The target was a CopG family transcriptional regulator from the Terrabacteria group.

Target sequence: MAKRAATPVRFDETVATRLASFARRHPGMSLSGAVNLLVDEGLRTLEHPGIVFREGPTGRRAGLAGGPDVWEVLRALRSARSAEPERDDDGVLALVAEHAGLSLRAVQAALGYWASYPEEIEAELDDADHAEGAVELAWRRKRDLLAR

Starting minibinder sequence: SPEERIEELIDLLEDLAEVYKDDRFQRRSIERIIDELRRYKDPEEAEEVLRRVRRFFIYFGLARFLRFVRV

Here is the predicted structure of the unmutated complex.
Amino acid sequence: MAKRAATPVRFDETVATRLASFARRHPGMSLSGAVNLLVDEGLRTLEHPGIVFREGPTGRRAGLAGGPDVWEVLRALRSARSAEPERDDDGVLALVAEHAGLSLRAVQAALGYWASYPEEIEAELDDADHAEGAVELAWRRKRDLLAR
Amino acid sequence: SPEERIEELIDLLEDLAEVYKDDRFQRRSIERIIDELRRYKDPEEAEEVLRRVRRFFIYFGLARFLRFVRV
């Protein structure tokens, strides 16, 4: 729990205005919090070309521009891997890319991001699993009532 | 009957689409499965449709629901 000294930064007027607007759209976020978040996202995009960040139901999420979130690609890859035990790794990636309408490079970028930030993506997978489980349970209860 | 299974499955998928209403990719994936499930004219085609949609559940990451697509 090291205390970090402040780093003074002067923003161009238009950048400062846009940053303030961003912070206002995220209740409870300080200006410093917004700067750290956006700078970290930018650095991650430089490290993982093809990955962008956008709003999700539980906060900011990594995804493919015009495509799925990283967690969605990872879930598809796991399902495809399990369904195709004899297929090599590149073949499994290609199948997911084909069905999702993605380039192979995009699928590979999502996989690389997960490899660097696995806990973040696993948490998103867990959230999806819980939401889907709740829907399935409600649906089963309706069917059980109506079937008999 | 396979037709009743299709209708129950569509009901489930429509509930799932609501969970993902703000997720364009997942919503479109679910809608594609629903569209495929509706492409049959008679009971024999209904069973074939259920077999055909299995790959979509697998490759769209919805494999947990495959047990409802059993042939």
């Amino acid at each position: 729990m090291a205390k970090r000294a402040a780093t003074p930064v002067r923003f161009d007027e238009t950048v400062a205005t846009r940053l303030a607007s961003f912070a206002r759209r995220h209740p409870g976020m300080s200006l410093s919090g917004a700067v750290n978040l956006l700078v970290d996202e930018g650095l991650r995009t430089l490290e993982h070309p093809g990955i962008v960040f956008r709003e999700g139901p539980t906060g900011r999420r990594a995804g493919l521009a015009g495509g799925p979130d990283v967690w969605e690609v990872l879930r598809a890859l796991r399902s495809a891997r399990s369904a195709e035990p004899e297929r090599d790794d590149d073949g499994v990636l290609a199948l997911v890319a084909e069905h999702a309408g993605l380039s192979l490079r995009a699928v590979q970028a999502a996989l690389g991001y997960w490899a660097s930030y696995p806990e973040e993506i696993e948490a998103e997978l867990d959230d999806a699993d819980h939401a889907e489980g709740a829907v399935e349970l409600a649906w089963r209860r309706k069917r059980d009532l109506l079937a008999r | 009957s396979p037709e009743e299974r299709i209708e129950e499955l569509i009901d489930l998928l429509e509930d799932l689409a609501e969970v993902y209403k703000d997720d364009r990719f997942q919503r479109r994936s679910i809608e594609r499965i629903i569209d495929e499930l509706r492409r049959y004219k008679d009971p024999e085609e209904a069973e074939e449709v259920l077999r055909r949609v299995r790959r979509f559940f697998i490759y769209f990451g919805l494999a947990r629901f495959l047990r409802f697509v059993r042939v």

All structures and effects on binding described here were computed by structure prediction, and none was measured in the laboratory.

## Round 1

For the binder carrying p.Phe68Tyr, predicted association with the target was favored over the starting design, and this variant became the current lead. Phe68, in binder helix 4, had packed against target Glu136 and Trp139. Tyrosine kept that packing, hydrogen-bonded to Glu136 and reached target Arg140. Its hydroxyl probably suited this partly charged surface, adding a polar contact while preserving the ring.

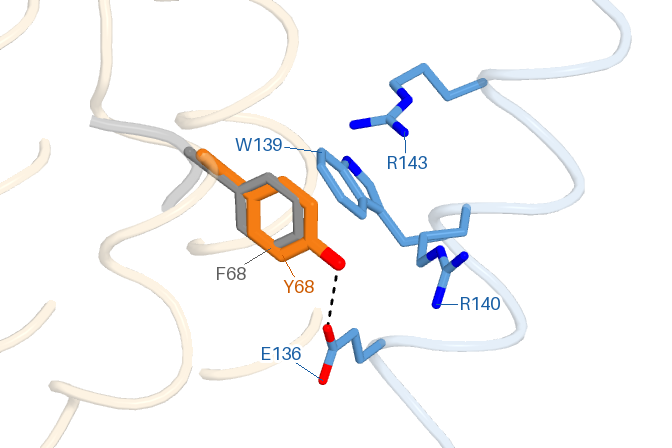
The p.Phe68Tyr change, with the old side chain in gray, the new one in orange, and target Glu136, Trp139, Arg140 and Arg143 in blue. Only one of the repeated predictions is pictured each time, with dashes for its possible hydrogen bonds; a bond that most other predictions lack is treated as absent in the text.

## Round 2

In the computational screen, p.Tyr20Val was predicted to weaken binding, and it was discarded. Tyr20, in binder helix 1, had rested against target Trp71 and Glu132 and hydrogen-bonded to the latter. Valine made no stable contact, presumably because it was too short to reach and had no hydroxyl. Nearby, binder Leu16 also lost its contact with target Glu132.

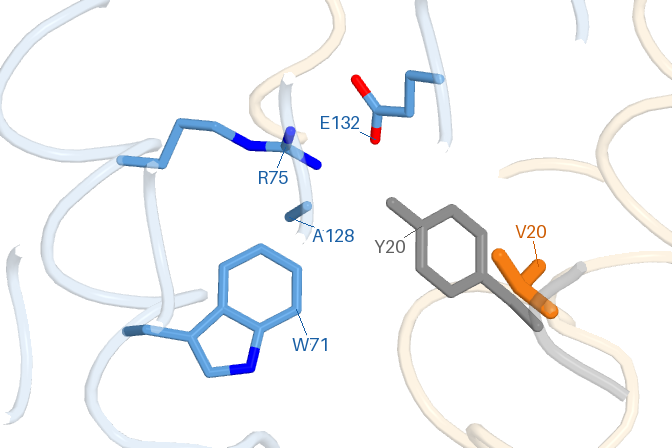
The p.Tyr20Val change with target Trp71, Arg75, Ala128 and Glu132.

## Round 3

Taken together, p.Asp23Asn, p.Arg55Val and p.Ala63Arg appeared binding-neutral in the prediction, so the current lead stood. In a binder loop, Asn23 replaced a negative charge near target Asp69 and Glu72 with a hydrogen bond to Glu72. Val55 in helix 3 packed against target His99, and Arg63 in helix 4 packed against and hydrogen-bonded to target Ser79, where the original residues had made only marginal contact. These apparently useful contacts did not explain the lack of a gain, although binder Leu16 and Ile58 lost some packing.

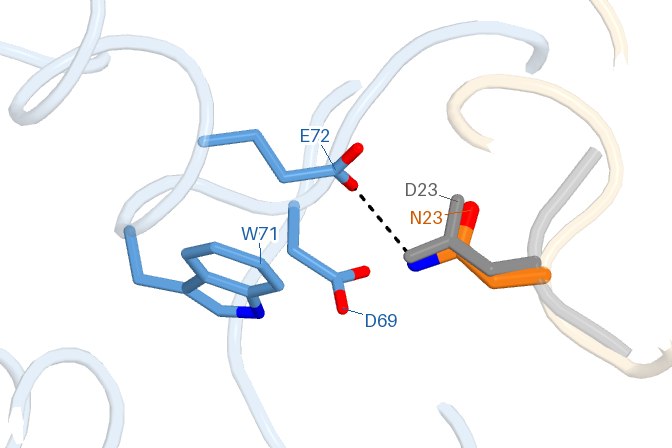
The p.Asp23Asn change with target Asp69, Trp71 and Glu72.

## Round 4

The p.Tyr59Arg change was a large loss for predicted binding and was rejected. Tyr59, in binder helix 3, had lain against target Ala80, Leu95 and His99 and hydrogen-bonded to Glu84. Arginine contacted target His99 and Ala100 and bonded to the His99 backbone, but gave up the other partners. Binder Phe60 also lost its packing against target His99. A flexible, charged chain was probably a poor substitute for a ring on this largely nonpolar patch.

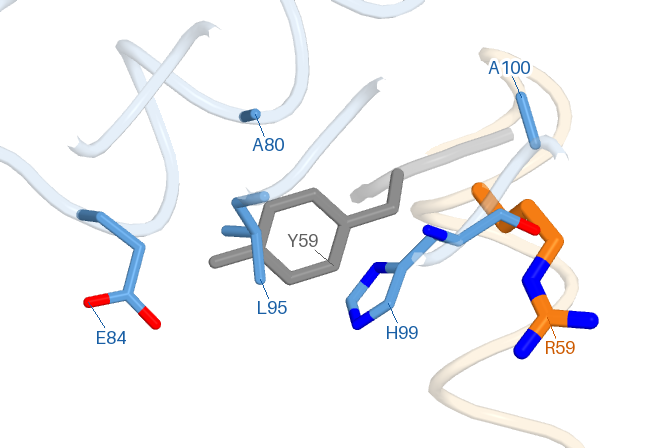
The p.Tyr59Arg change with target Ala80, Glu84, Leu95, His99 and Ala100.

## Round 5

In the variant with p.Tyr59Phe, p.Leu62Met and p.Ala63Ser, the binder's modelled hold on the target was essentially unchanged, and the changes were not kept. Binder Phe59 lacked the hydrogen bond to target Glu84 and settled against Ala76, Val96, His99 and Ala100. Met62, in a binder loop, packed against target Glu132, while binder Ser63 found no lasting partner. Compared with round 4, this suggested that the ring at position 59 mattered more than the hydroxyl, although the accompanying changes could have masked a cost.

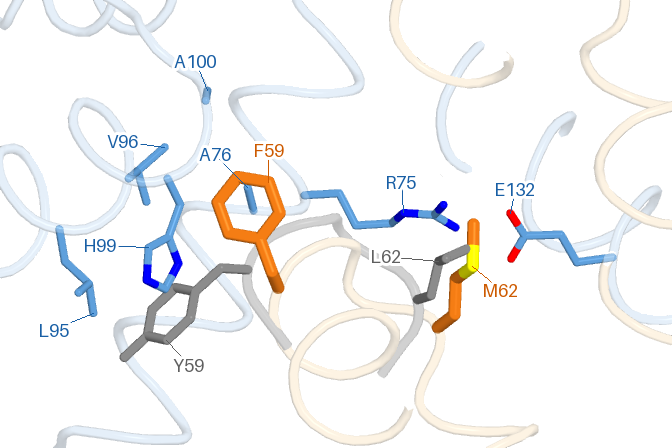
The p.Tyr59Phe and p.Leu62Met changes with target Arg75, Ala76, Leu95, Val96, His99, Ala100 and Glu132.

## Round 6

For the binder carrying p.Asp23Lys, p.Arg55Thr and p.Gly61Gln, computed association was strongly disfavored relative to the current lead, which was retained. Binder Lys23 formed a salt bridge with target Asp69 but approached the like charge of target Arg61, and binder Thr55 packed against target His99. In the loop following binder helix 3, Gln61 kept the backbone hydrogen bond to target Arg75 and added contacts with Arg75 and Glu72. The contacts alone did not account for so large a loss. One possibility was that the loop needed a backbone conformation most accessible to glycine.

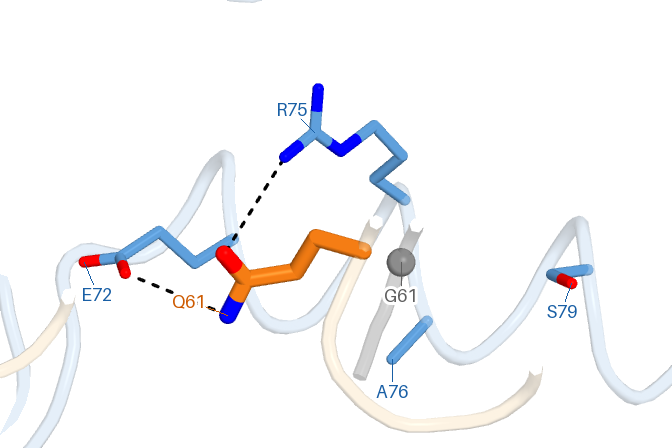
The p.Gly61Gln change with target Glu72, Arg75, Ala76 and Ser79.

## Round 7

In the screen, p.Asp15Ala was predicted to leave binding about the same, and it was not adopted. Asp15, in binder helix 1, had formed a salt bridge with target Lys142, whereas alanine only grazed target Val135. The bridge therefore seemed to contribute little, as is common for ion pairs that compete with water.

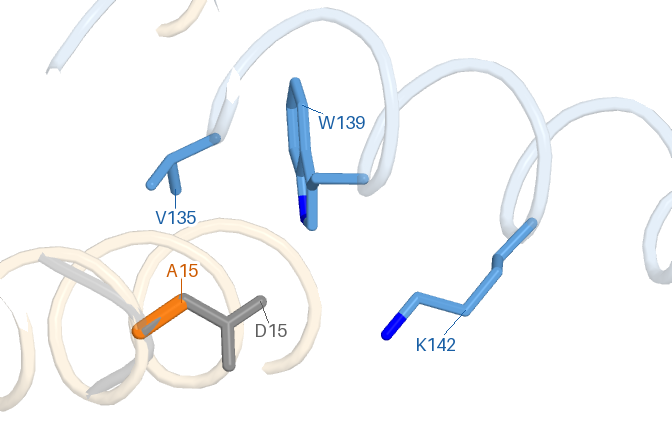
The p.Asp15Ala change with target Val135, Trp139 and Lys142.

## Round 8

As a set, p.Leu12Met, p.Asp23Gly and p.Phe25Asn appeared to disfavor binding in the model and were dropped. Met12, in binder helix 1, packed against target Trp139 as leucine had. Binder Gly23 removed the repulsion from target Asp69 and Glu72 but formed no stable contact. In binder helix 2, Phe25 had covered target Pro68, Glu72 and Ala100; asparagine kept Pro68 and hydrogen-bonded to Glu72 but lost Ala100. Reduced nonpolar packing or a looser loop could have been responsible, but neither was isolated.

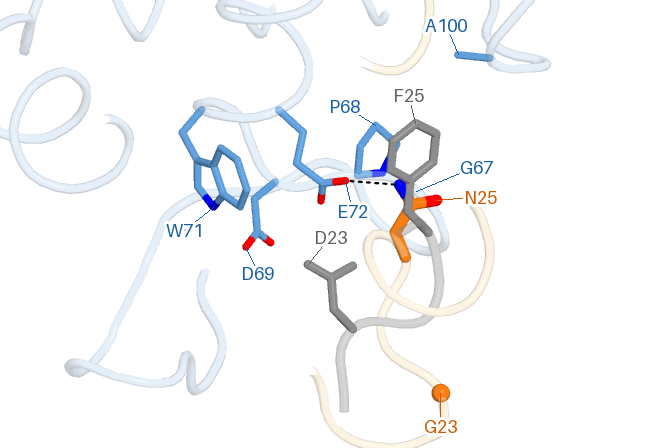
The p.Phe25Asn and p.Asp23Gly changes with target Gly67, Pro68, Asp69, Trp71, Glu72 and Ala100.

## Round 9

The combination of p.Glu8Trp, p.Phe25Met and p.Gly61Trp was a loss for predicted binding and was not carried forward. Trp8, in binder helix 1, extended the packing at that position from target Arg143 to Trp139, Lys142 and Leu146, and binder Met25 retained the partners of phenylalanine. Binder Trp61 lay against target Arg75 and Ala76 but lost the backbone hydrogen bond to Arg75. The result was consistent with a preference for glycine in this loop, without establishing it.

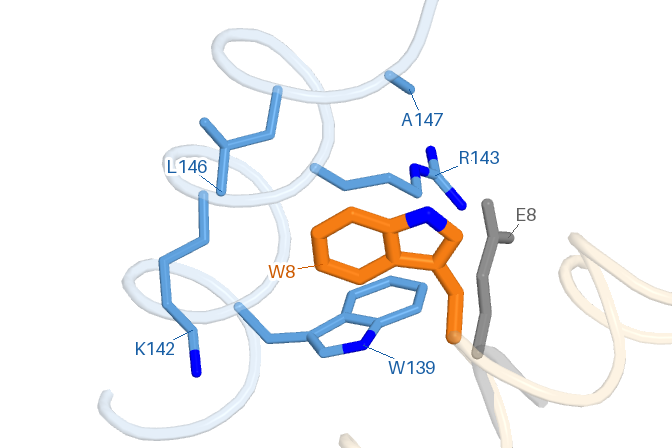
The p.Glu8Trp change with target Trp139, Lys142, Arg143, Leu146 and Ala147.

## Round 10

In the variant with p.Asp11Ser, p.Val19His and p.Ala63Arg, the binder's predicted hold on the target was stronger, and all three changes joined Tyr68 in the current lead. Each replaced a residue that had only brushed the target. In binder helix 1, Ser11 hydrogen-bonded to target Trp139 and His19 packed against target Val135. The long side chain of binder Arg63 lay against target Ser79 and hydrogen-bonded to its side chain and backbone. No single change could be credited, particularly as Arg63 had made the same contacts in round 3 without a net gain.

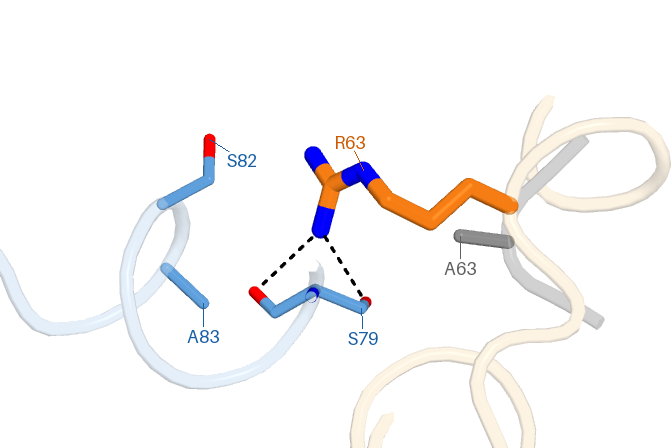
The p.Ala63Arg change with target Ser79, Ser82 and Ala83.

## Round 11

For the binder carrying p.His19Thr, predicted association was disfavored relative to the current lead, so His19 stayed. Threonine still touched target Val135, but elsewhere binder Arg63 lost its hydrogen bonds to target Ser79, and binder Tyr59 its packing against target Glu84. The local contacts did not explain the result; the larger histidine may have helped seat the binder as a whole.

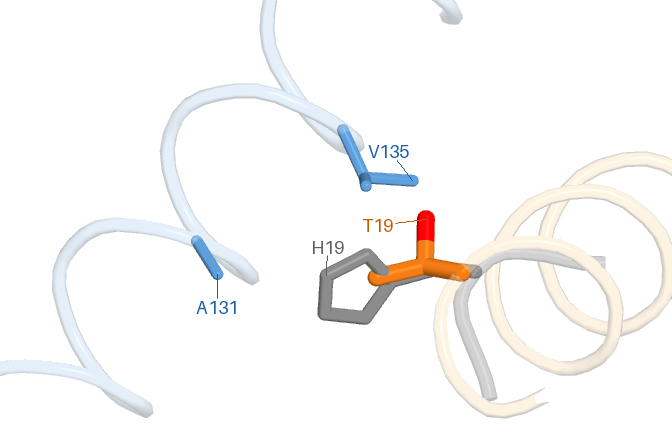
The p.His19Thr change with target Ala131 and Val135.

## Round 12

In the screen, p.Phe65Arg was predicted to weaken binding greatly, and it was rejected. Phe65, in binder helix 4, had packed against target Glu132 and Glu136. Arginine kept those contacts and added salt bridges with target Asp129, Glu132 and Glu136, while binder Arg63 again lost its bonds to target Ser79. The new charge pairs evidently did not compensate for the ring. Possible reasons included the cost of stripping water from arginine and the crowding of positive charge beside binder Arg63, Arg64 and Arg67.

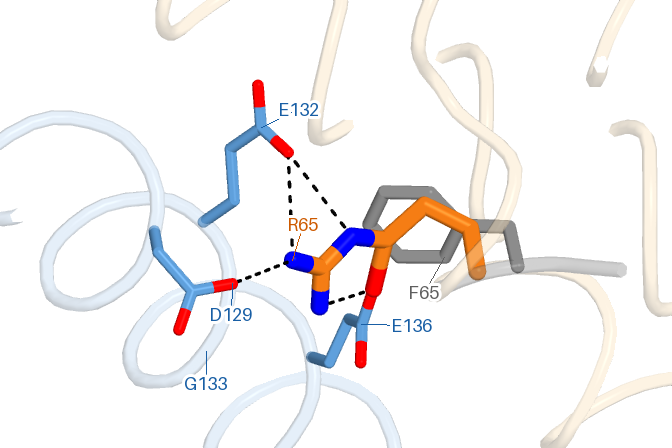
The p.Phe65Arg change with target Asp129, Glu132, Gly133 and Glu136.

## Round 13

Taken on its own, p.Arg55Leu appeared binding-neutral in the model, and the current lead stood. Binder Arg55 had hydrogen-bonded to target His99 in this lead, whereas leucine made no persistent contact. That bond was thus probably dispensable.

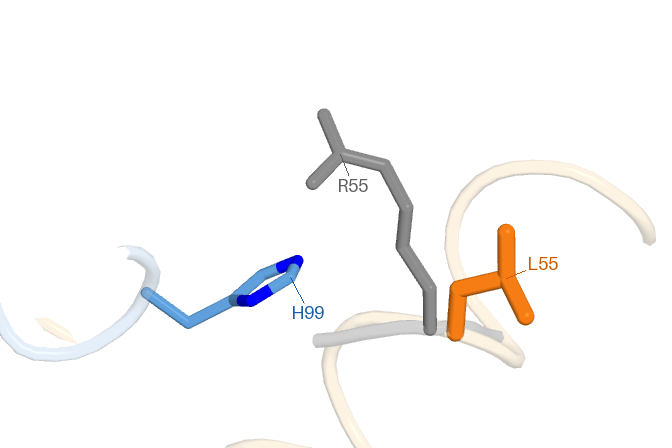
The p.Arg55Leu change with target His99.

## Round 14

Together, p.Leu12Tyr, p.Arg32His and p.Arg63Asn were a loss for computed binding and were discarded. Binder Tyr12 kept contact with target Trp139 and added Glu136. His32, in binder helix 2, lost the glancing contact that arginine had made with target His99. Binder Asn63 still hydrogen-bonded to target Ser79 but no longer packed against it or bonded to its backbone. Shorter reach at position 63 or extra bulk at position 12 may have contributed.

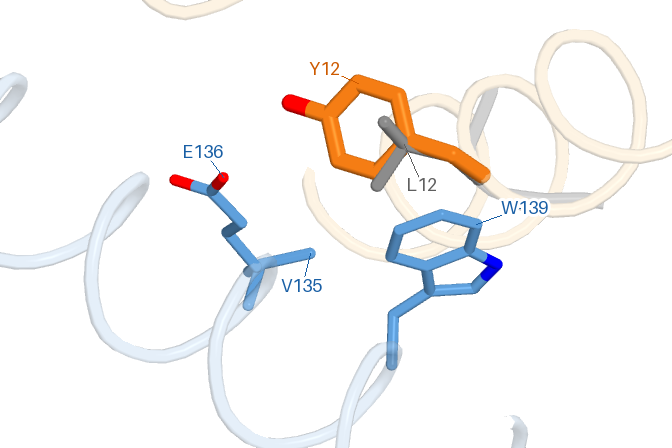
The p.Leu12Tyr change with target Val135, Glu136 and Trp139.

## Round 15

In the p.Glu8Ile variant, the binder's modelled hold on the target was about the same, and Glu8 was retained. Isoleucine exchanged a salt bridge with target Arg143 for packing against target Trp139 and Arg143. Either these interactions were of similar value or the position contributed little.

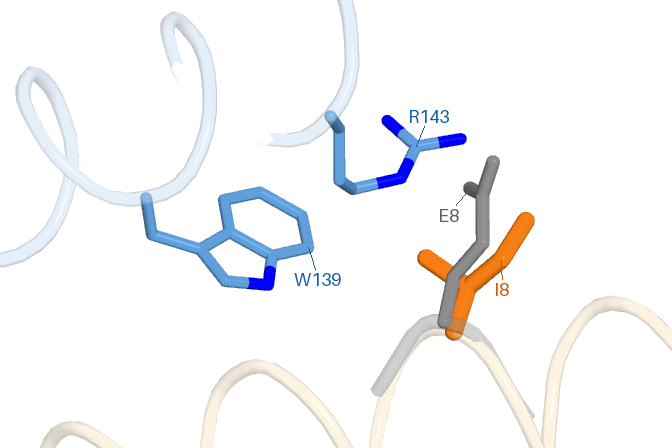
The p.Glu8Ile change with target Trp139 and Arg143.

## Round 16

For the binder carrying p.Phe25Tyr, p.Phe60Met and p.Phe65Trp, predicted association was on par with the current lead, which remained in place. Binder Tyr25 kept target Pro68 and Ala100 and added Gly67, while binder Trp65 preserved the packing against target Glu132 and Glu136. Met60, in binder helix 3, only skimmed target His99, where phenylalanine had packed. Exchanging one aromatic ring for another at positions 25 and 65 seemed tolerated, at least in this combination.

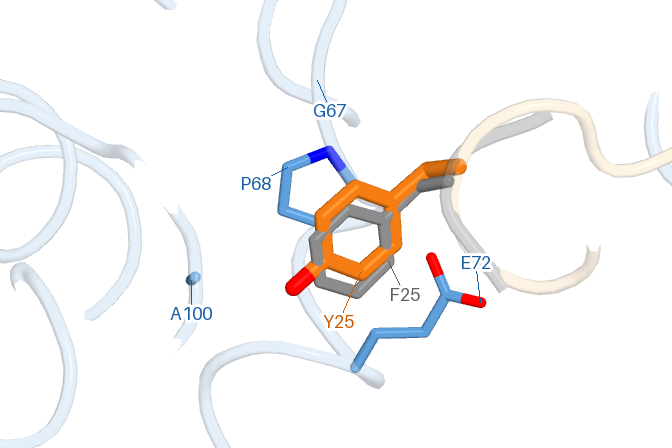
The p.Phe25Tyr change with target Gly67, Pro68, Glu72 and Ala100.

## Round 17

In the screen, p.Phe25Ile, p.Arg32Tyr and p.Gly61Glu were jointly predicted to weaken binding greatly, and none was kept. Binder Ile25 maintained contact with target Pro68 and Ala100 and added Glu72, while binder Tyr32 had no stable partner. Binder Glu61 packed against target Arg75 but lost the backbone hydrogen bond to it, bonding to Ser79 instead. Binder Tyr20 and Tyr59 also lost contact with target Trp71 and Ala80, respectively. Replacing the loop glycine may have disturbed the wider interface, although it was again not the only change.

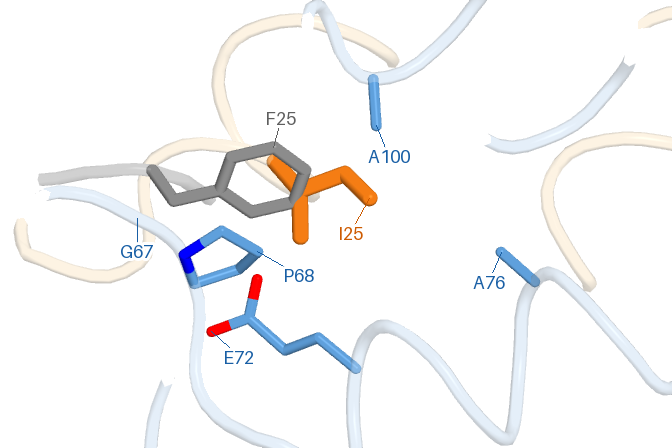
The p.Phe25Ile change with target Gly67, Pro68, Glu72, Ala76 and Ala100.

## Final design

The best design was the lead from round 10, carrying p.Asp11Ser, p.Val19His, p.Ala63Arg and p.Phe68Tyr. Its predicted binding was far better than that of the starting design, and its interface was modelled with confidence.

Final sequence: SPEERIEELISLLEDLAEHYKDDRFQRRSIERIIDELRRYKDPEEAEEVLRRVRRFFIYFGLRRFLRYVRV

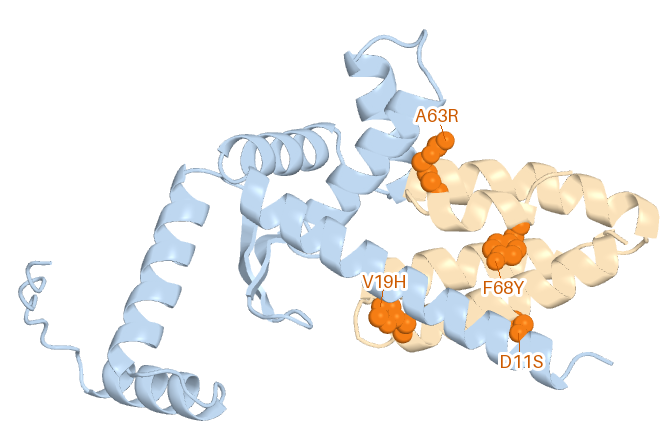
The final complex, with the target in pale blue, the binder in pale orange and the side chains that differ from the start as orange spheres.

## What the predictions favored

The predictions favored aromatic side chains at the binder positions that appeared to carry the interface: Tyr20 against target Trp71 and Glu132, Tyr59 against the target patch around Leu95 and His99, and Phe65 against target Glu132 and Glu136. Tyrosine was preferred to phenylalanine at binder position 68, where it hydrogen-bonded to target Glu136. Binder Ser11, His19 and Arg63 were favored as a group, supplying hydrogen bonds to target Trp139 and Ser79 and packing against Val135. Binder Arg64 and Arg67 formed salt bridges with the acidic face of the target but were never varied. Binder positions 8, 15 and 55 each tolerated a nonpolar replacement.

The changes to avoid, according to the predictions, were arginine at binder position 59 or 65, valine at 20 and threonine at 19. Every variant that replaced binder Gly61 or Leu12 also fared worse, though always alongside other changes, so keeping both was the cautious choice. Added contacts, even salt bridges to acidic target residues, did not reliably improve predicted binding.